The target is a DNA-packaging protein, possibly a single domain of it: MALIDDVKLSLRIKTDAFDDEINPLIEACKIDLKLAGVNVIEETDPLIKRAVILYAKANFGYSEDSEKYKIAYDMQKNSLALSQKYNTIAATTTETIV

The starting antibody Fv, with heavy (HC) and light (LC) chains each numbered sequentially: VH: QVQLQESGPGLVKPSETLSLTCTVSGGSVSTSNYLWGWIRQPPGKGLEWIGSILATGKTFYNPSLKSRVTISVDTSKNQFSLKMNSMTAADTAVYYCARARLYLNYESGGDFSVIFDYWGQGTLVTVSS VL: QSALTQPPSVSGAPGQRVAISCTGSSAYIGDDKYVHWYQQLPRTAPKLLIYGNNKRPSGVPDRFSGSQSGTSASLVITGLQPEDEADYFCQSFDNGKVLVVFGTGTKVTVL

The predicted pose of the binder on its target:
Amino acid sequence: MALIDDVKLSLRIKTDAFDDEINPLIEACKIDLKLAGVNVIEETDPLIKRAVILYAKANFGYSEDSEKYKIAYDMQKNSLALSQKYNTIAATTTETIV
Amino acid sequence: QVQLQESGPGLVKPSETLSLTCTVSGGSVSTSNYLWGWIRQPPGKGLEWIGSILATGKTFYNPSLKSRVTISVDTSKNQFSLKMNSMTAADTAVYYCARARLYLNYESGGDFSVIFDYWGQGTLVTVSS
Amino acid sequence: QSALTQPPSVSGAPGQRVAISCTGSSAYIGDDKYVHWYQQLPRTAPKLLIYGNNKRPSGVPDRFSGSQSGTSASLVITGLQPEDEADYFCQSFDNGKVLVVFGTGTKVTVL
């Protein structure tokens, strides 16, 4: 199941009509994570998925609870950035792609 | 604050095409979380949603009107527009443009919805020979 | 035939309570759906009055309240005032079809 499908399920969106609005949010979240020092970003990782879902709930559409999700996202982002599993830059010794 | 203003002819002959434009100020039609909609109201009657458009150009139409309606967005002019073909006397109405938000409440478990939070003043379009 | 049906009119004296019903199929009203309400004062555009079944935007007096049960939603006005004389519309949304539906409308008359 693609990451956007997990996000849409969490947003309770059953149509493809908003995929072009949701995909940029997913990419913005990944960029925000990298800016905070979260360097290991795998879409299948449960904590990365959770971070993306929180970001989407905070930023997609209108919700009374958007500030709650923004706070939860910031907490998850900061926890990931402090974790050695997620803040380590991948080794480059296997670079064979030009 | 966001303001919407309809413009276009107030009189249209039967069988002709209605063309209306909504000018947005105090905000941008390019903002990703909004739908830009057209709603009409025949004199003394209720509201009928015509259709809406996303900033990306994706459109959604009332099925009863879909064959005659085109909605478009011009981000460079901060406008969106309505064209409705084959006008008849039954299409005489006040036409509103409106901004819609996707409404979500994750605690209640309801499906996402749409609310119209800003409306233009409306423009009367009369179809008469 | 309309997807959302409202009484054509209701009336009350100042200070009284009036209720406006909005009924539809389970496609539009249910525990997993939201109903919104708009007030349209004479010769003006509609204004959002209630959203998410029962929430008031800033500036809407607390004498306006909304509820939903089964395939019915209700708007209640308590302490009815002359300025409440207006048309009231419910609105729902089919999220699978991205389809907006308004109710038939109710005229509130203050006696």

All structures and binding outcomes here are computer predictions, not measurements.

The first trial, HC L54M/N105D, left predicted binding essentially unchanged. In CDR-H2, methionine kept the leucine's contact with target F18 and also reached E21, while HC K58 gained a salt bridge to target D20. In CDR-H3, however, the new aspartate put a negative charge near target D65. Gains and repulsion may have cancelled, and the starting design remained the current lead.

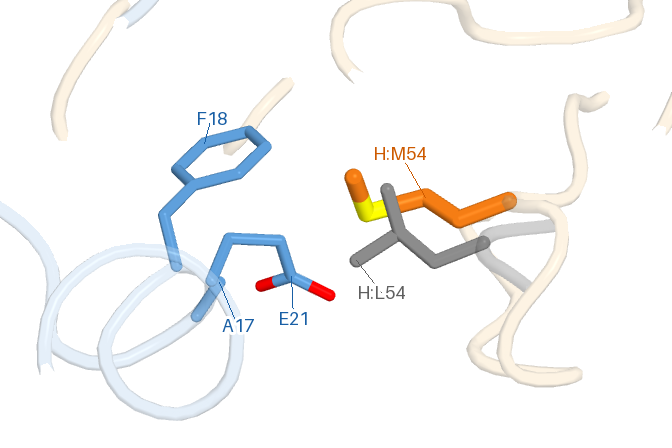
HC L54M is shown near target A17, F18 and E21, with the old side chain gray, the new one orange and the target's residues blue. Throughout, dashed lines are the polar contacts of just the one model drawn; only those that persist from model to model count as bonds in the text.

HC K58R/G110A ranked level with the current lead and was not kept. Arginine lay against target A17 just as lysine had. The hydrogen bond from HC 110 to target R12 used the binder's backbone, so it could survive the addition of a methyl group.

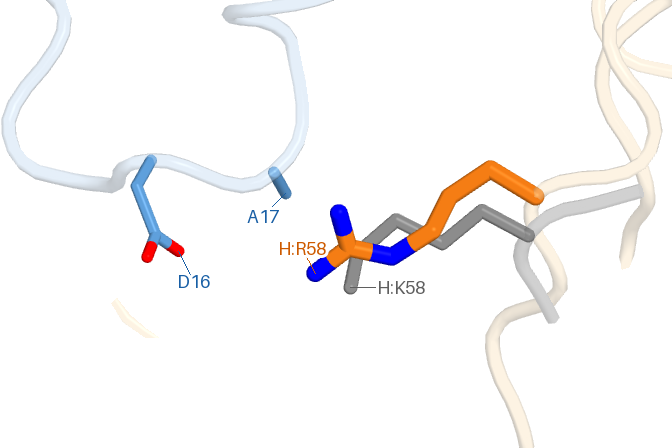
HC K58R is shown beside target D16 and A17.

With HC G109D/D111S, predicted binding again held steady, and the current lead stayed. These CDR-H3 replacements gave up a backbone hydrogen bond to target R12 and salt bridges to R12 and K14. The backbone of HC S108 picked up R12 instead, which may have offset part of the loss.

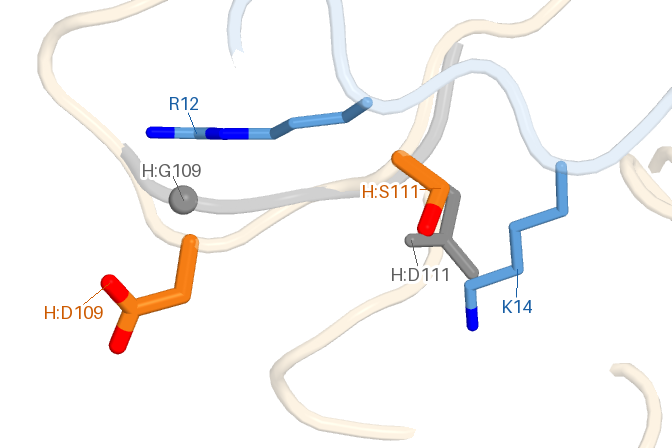
HC G109D/D111S is shown with target R12 and K14.

Pairing HC K58F with LC N95M made predicted binding far weaker, and the pair was dropped. The lysine had rested against target A17, and the CDR-L3 asparagine had sat at the fringe of target R12, K14 and T15. Both polar side chains became hydrophobic, but the variant could not be placed reliably on the target, so there were no contacts to explain the fall.

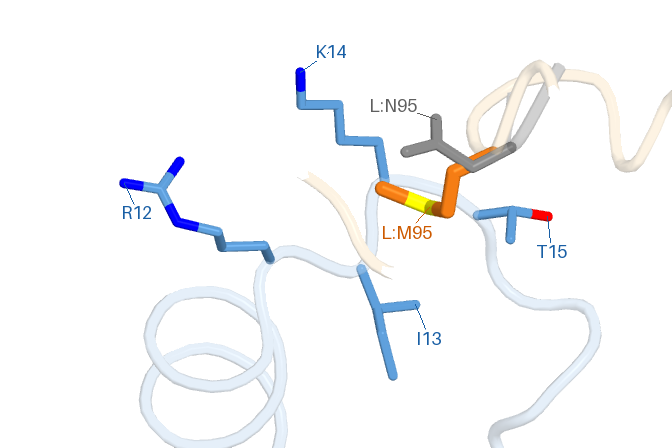
LC N95M is shown near target R12, I13, K14 and T15.

HC L104F/Y106F ranked far higher and became the current lead. At HC 104, phenylalanine kept the leucine's contacts with target F60 and G61 and its backbone pairing with Y62. It lost a hydrogen bond to target S63 but extended to L11 and I13, suggesting that the larger ring filled this hydrophobic patch better. HC F106 held the tyrosine's place against target L11, K57 and Y69 and added S63. This trial alone could not divide the credit.

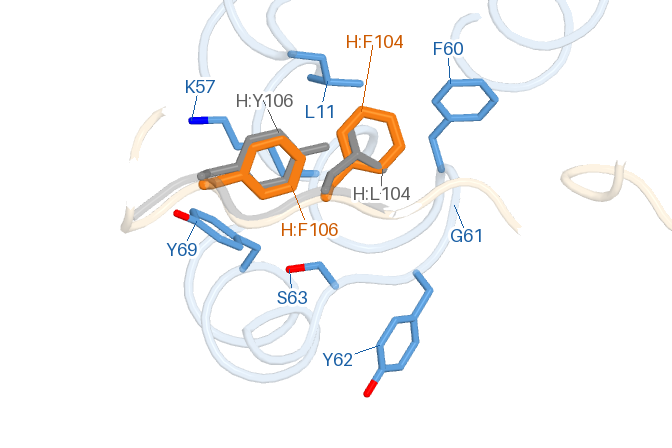
HC L104F/Y106F is shown among target L11, K57, F60, G61, Y62, S63 and Y69.

Predicted binding weakened with HC L102V and LC V98I, so neither was kept. The CDR-H3 leucine had spanned target F18 and F60, whereas the shorter valine reached only F18, though its backbone still paired with Y62. In CDR-L3, isoleucine only grazed target F18, which valine had contacted well. Salt bridges to target K14 and E64 also disappeared, so both hydrophobic and charged losses may have contributed.

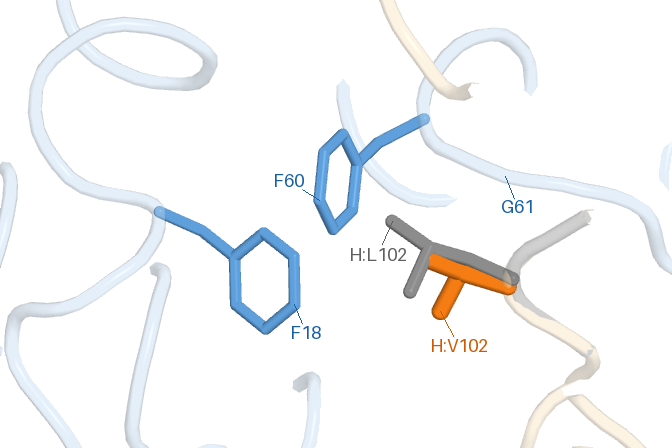
HC L102V is shown with target F18, F60 and G61.

HC L54I/F106Y made no real difference to the ranking, and the current lead stood. Isoleucine met target F18 as leucine had, and the restored tyrosine touched the same target residues as phenylalanine: L11, K57, S63 and Y69. The hydroxyl at HC 106 therefore seemed to matter little, pointing to HC L104F as the likelier source of the earlier gain.

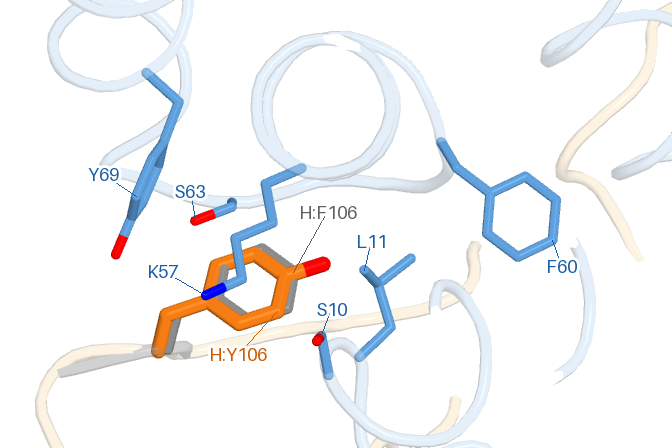
HC F106Y is shown among target S10, L11, K57, F60, S63 and Y69.

The trial of HC L54V/L102I ranked far lower and was discarded. Valine at HC 54 no longer reached target F18, and HC N33 lost its hydrogen bond to the backbone of target G61. Yet isoleucine at HC 102 kept all the leucine's contacts and added G61. Branching close to the backbone may have suited that site poorly, but the contacts did not account for so large a drop.

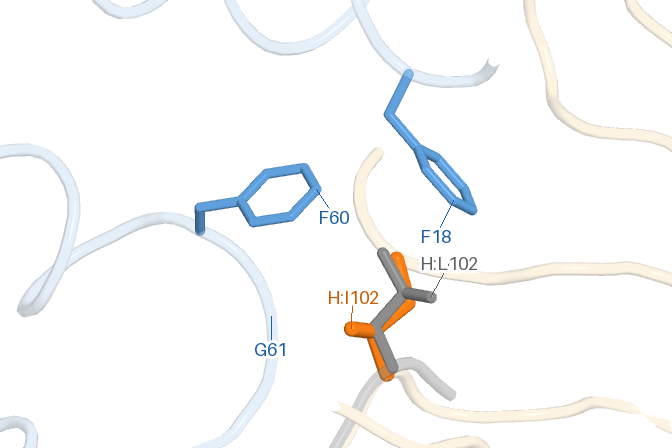
HC L102I is shown against target F18, F60 and G61.

For HC L35I/F106M, predicted binding was much weaker, leaving the current lead in place. Isoleucine in CDR-H1 made firmer contact with target F18 than leucine had. Methionine at HC 106 still touched target L11, K57 and Y69 but lost S63, and the bond from HC N33 to target G61 was again absent. Since both phenylalanine and tyrosine had been tolerated at HC 106, a flat ring may fit there better than a flexible chain, although the replacement at HC 35 could have shared the blame.

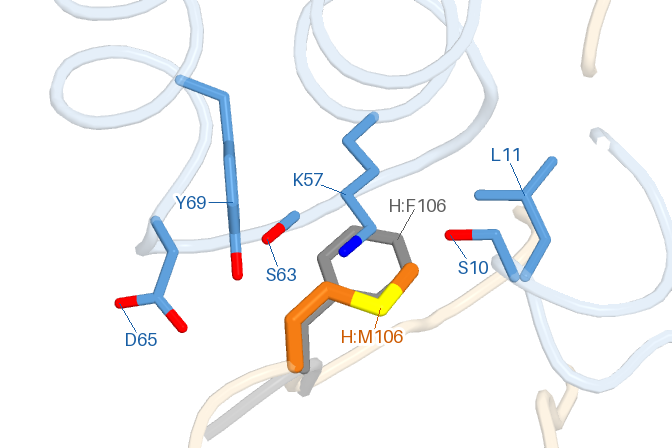
HC F106M is shown with target S10, L11, K57, S63, D65 and Y69.

HC F104L/G109I ranked lower and was set aside. Returning to leucine at HC 104 removed the contact with target I13, consistent with the ring being useful there. Isoleucine at HC 109 gave up the glycine's backbone hydrogen bond to target R12, and HC D111 lost its salt bridge to the same arginine. New backbone bonds to it from HC N105 and S108 apparently did not compensate.

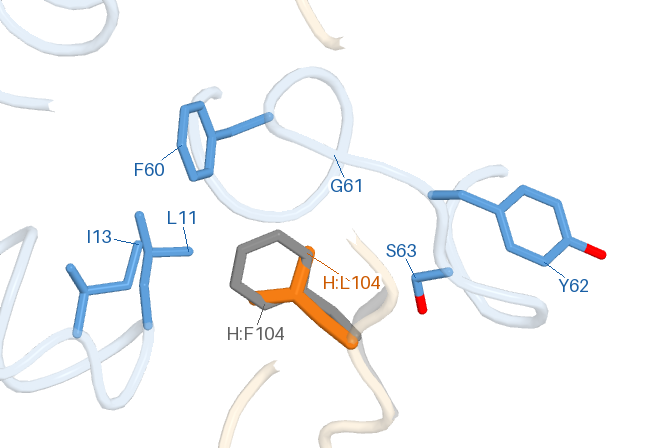
HC F104L is shown among target L11, I13, F60, G61, Y62 and S63.

Combining HC G110A with LC N95D strengthened predicted binding, and this design became the current lead. Where the LC asparagine had only brushed the target loop carrying R12 and K14, aspartate formed a salt bridge with K14. HC 110 was only loosely in touch with target R12 before and after, and the same alanine had appeared in an earlier neutral pair. The new charge pairing was thus the more plausible cause.

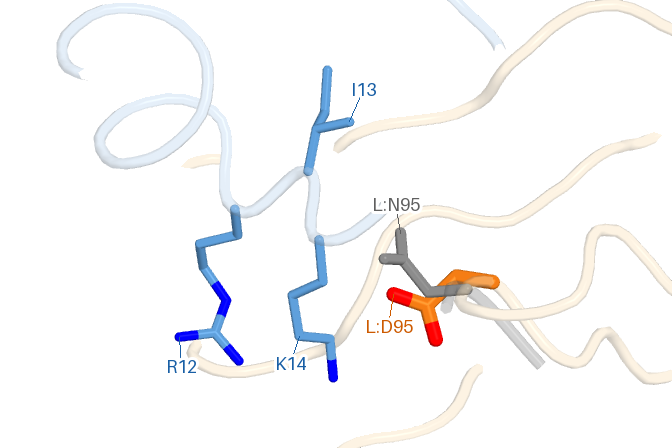
LC N95D is shown beside target R12, I13 and K14.

HC N33G/L54G ranked higher and took over as the current lead. The asparagine's hydrogen bond to the backbone of target N59 disappeared, along with its contacts with F60 and G61. HC 54 likewise let go of target F18 and E21. In exchange, HC S32 and the backbone of HC G33 hydrogen-bonded to target E21, HC A55 settled against it in place of a bond from HC T56, and HC L35 met target F18. Removing two side chains may have let CDR-H1 and CDR-H2 close around the glutamate. The result also made the lost F18 contact an unlikely explanation for the earlier fall with HC L54V/L102I.

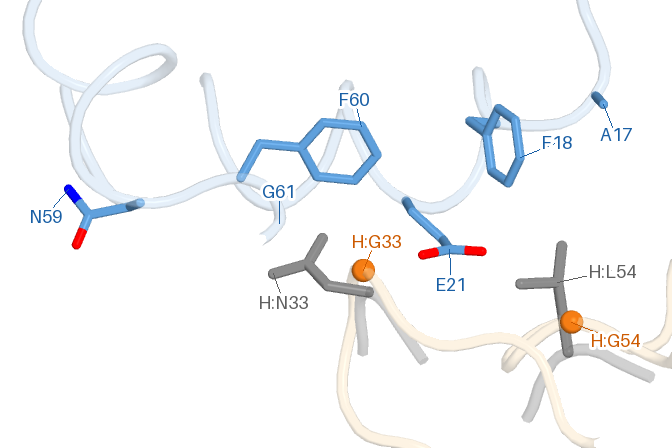
HC N33G/L54G is shown with target A17, F18, E21, N59, F60 and G61.

Predicted binding was weaker for HC L102V/F112Y, which was not carried forward. Valine again fell short of target F60. Tyrosine at HC 112 kept the phenylalanine's contacts with target I13 and F18, with no new hydrogen bond to show for its hydroxyl. The light chain also lost the salt bridge from LC D95 to target K14 and the contact from LC V98 to target F18.

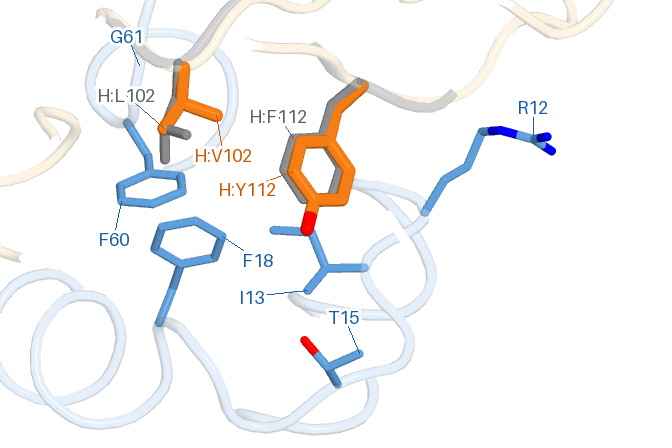
HC L102V/F112Y is shown among target R12, I13, T15, F18, F60 and G61.

HC S32I/L102V also ranked below the current lead and was dropped. Isoleucine traded the serine's hydrogen bond to target E21 for nonpolar contact with E21 and L25. Valine once more missed target F60, and the links from HC E107 to target Y69 and LC D95 to target K14 were lost. HC L102V had now lowered the ranking alongside three different partners, making it the probable common cause, though it was never tried alone.

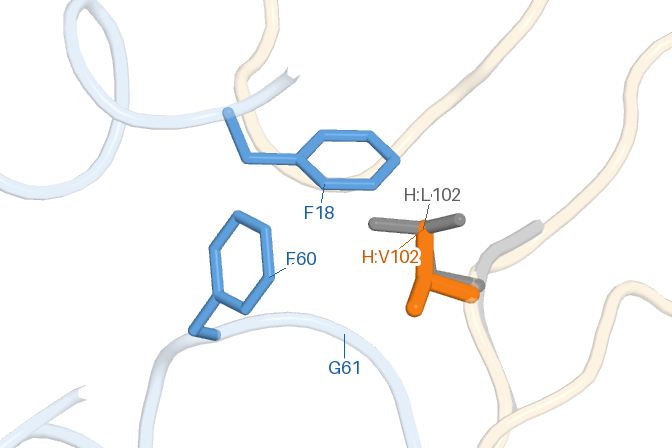
HC L102V is shown next to target F18, F60 and G61.

With HC T56N/F104M, predicted binding became far weaker, and the current lead was retained. Asparagine lay against target D20 as threonine had. Methionine kept target I13, F60 and the backbone pairing with Y62 but lost G61. Elsewhere, HC S32 and A55 released target E21, and LC D95 released target K14. Both non-aromatic replacements at HC 104 had now come in lower-ranked pairs, suggesting that the ring's shape mattered beyond its hydrophobicity.

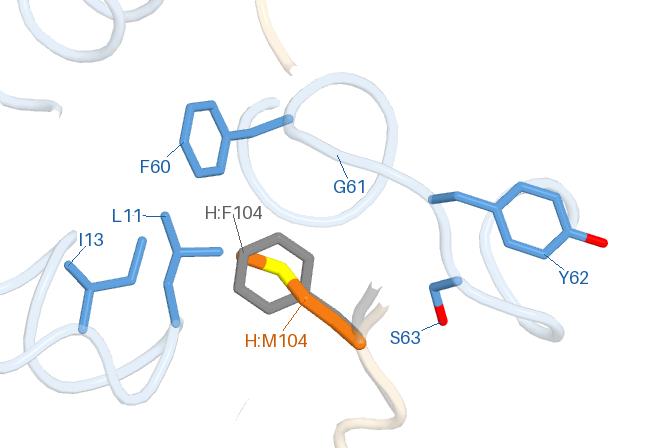
HC F104M is shown with target L11, I13, F60, G61, Y62 and S63.

HC L35S/E107V ranked much lower and was not adopted. The small, polar serine lost the leucine's hold on target F18. Valine could make neither the glutamate's salt bridge to target K68 nor its hydrogen bond to Y69. The same links to target E21 and K14 vanished as in the previous trial, so the disturbance seemed to spread beyond the two sites.

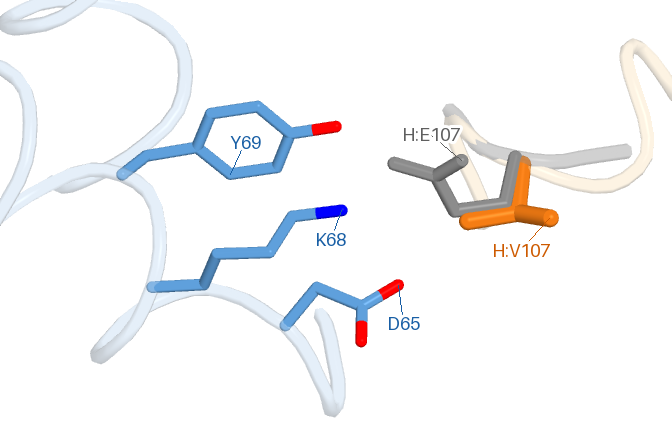
HC E107V is shown near target D65, K68 and Y69.

The trial of HC F60Y/R101S gave weaker predicted binding and was not kept. In CDR-H2, tyrosine retained the contact with target A17, hydrogen-bonded to its backbone and reached F18. In CDR-H3, serine lost the long arginine's contact with target Y62. HC S32 and G33 also lost their bonds to target E21, although HC T56 regained one, and HC L35 left target F18. These losses apparently outweighed the tyrosine's additions.

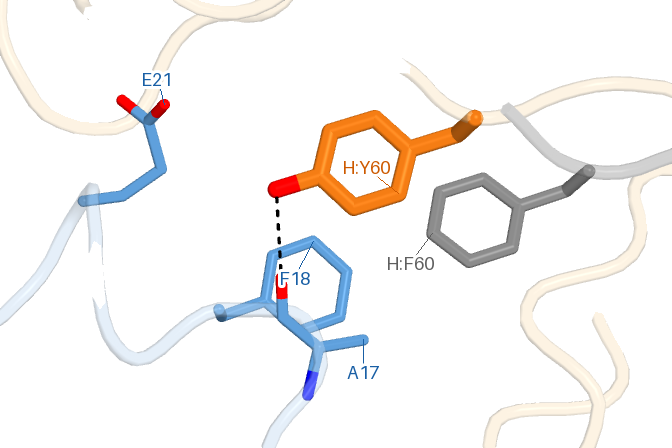
HC F60Y is shown with target A17, F18 and E21.

The best design overall carried HC N33G/L54G/L104F/Y106F/G110A and LC N95D, and ranked far above the start with a confidently modelled interface: VH: QVQLQESGPGLVKPSETLSLTCTVSGGSVSTSGYLWGWIRQPPGKGLEWIGSIGATGKTFYNPSLKSRVTISVDTSKNQFSLKMNSMTAADTAVYYCARARLYFNFESGADFSVIFDYWGQGTLVTVSS VL: QSALTQPPSVSGAPGQRVAISCTGSSAYIGDDKYVHWYQQLPRTAPKLLIYGNNKRPSGVPDRFSGSQSGTSASLVITGLQPEDEADYFCQSFDDGKVLVVFGTGTKVTVL

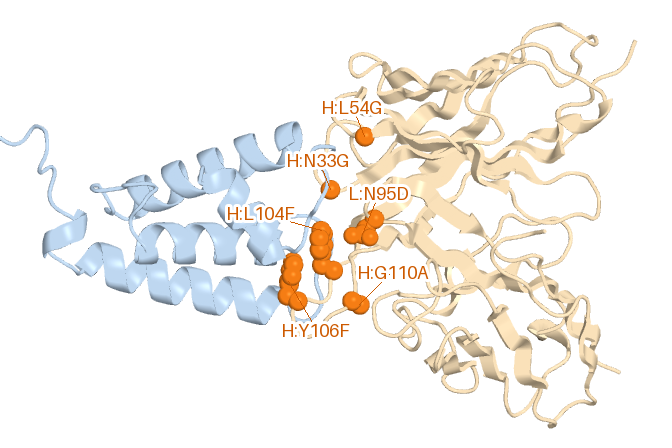
The final complex is shown with the target pale blue, the binder pale orange and the side chains that differ from the start as orange spheres.

Taken together, the predictions favored a hydrophobic centre built largely from CDR-H3. That meant leucine at HC 102 spanning target F18 and F60, phenylalanine at HC 104 against target I13, F60 and G61, and either phenylalanine or tyrosine at HC 106 against target L11, K57 and Y69. The backbones of HC 102 and 104 paired with target Y62, while HC L35, HC F112 and LC V98 surrounded target F18.

Around that centre, the favored design offered acidic side chains to the target's basic ones: LC D95 to K14, HC E107 to K68 and, apparently less critically, HC D111 to R12. It combined glycines at HC 33 and 54 with hydrogen bonding from HC S32 and G33 to target E21.

The predictions disfavored designs with valine or isoleucine at HC 102, non-aromatic residues at HC 104 or 106, or replacements that removed HC L35, R101 or E107. Because every trial changed two residues, these single-position preferences remain inferences, best supported where they recurred, as at HC 102 and 104.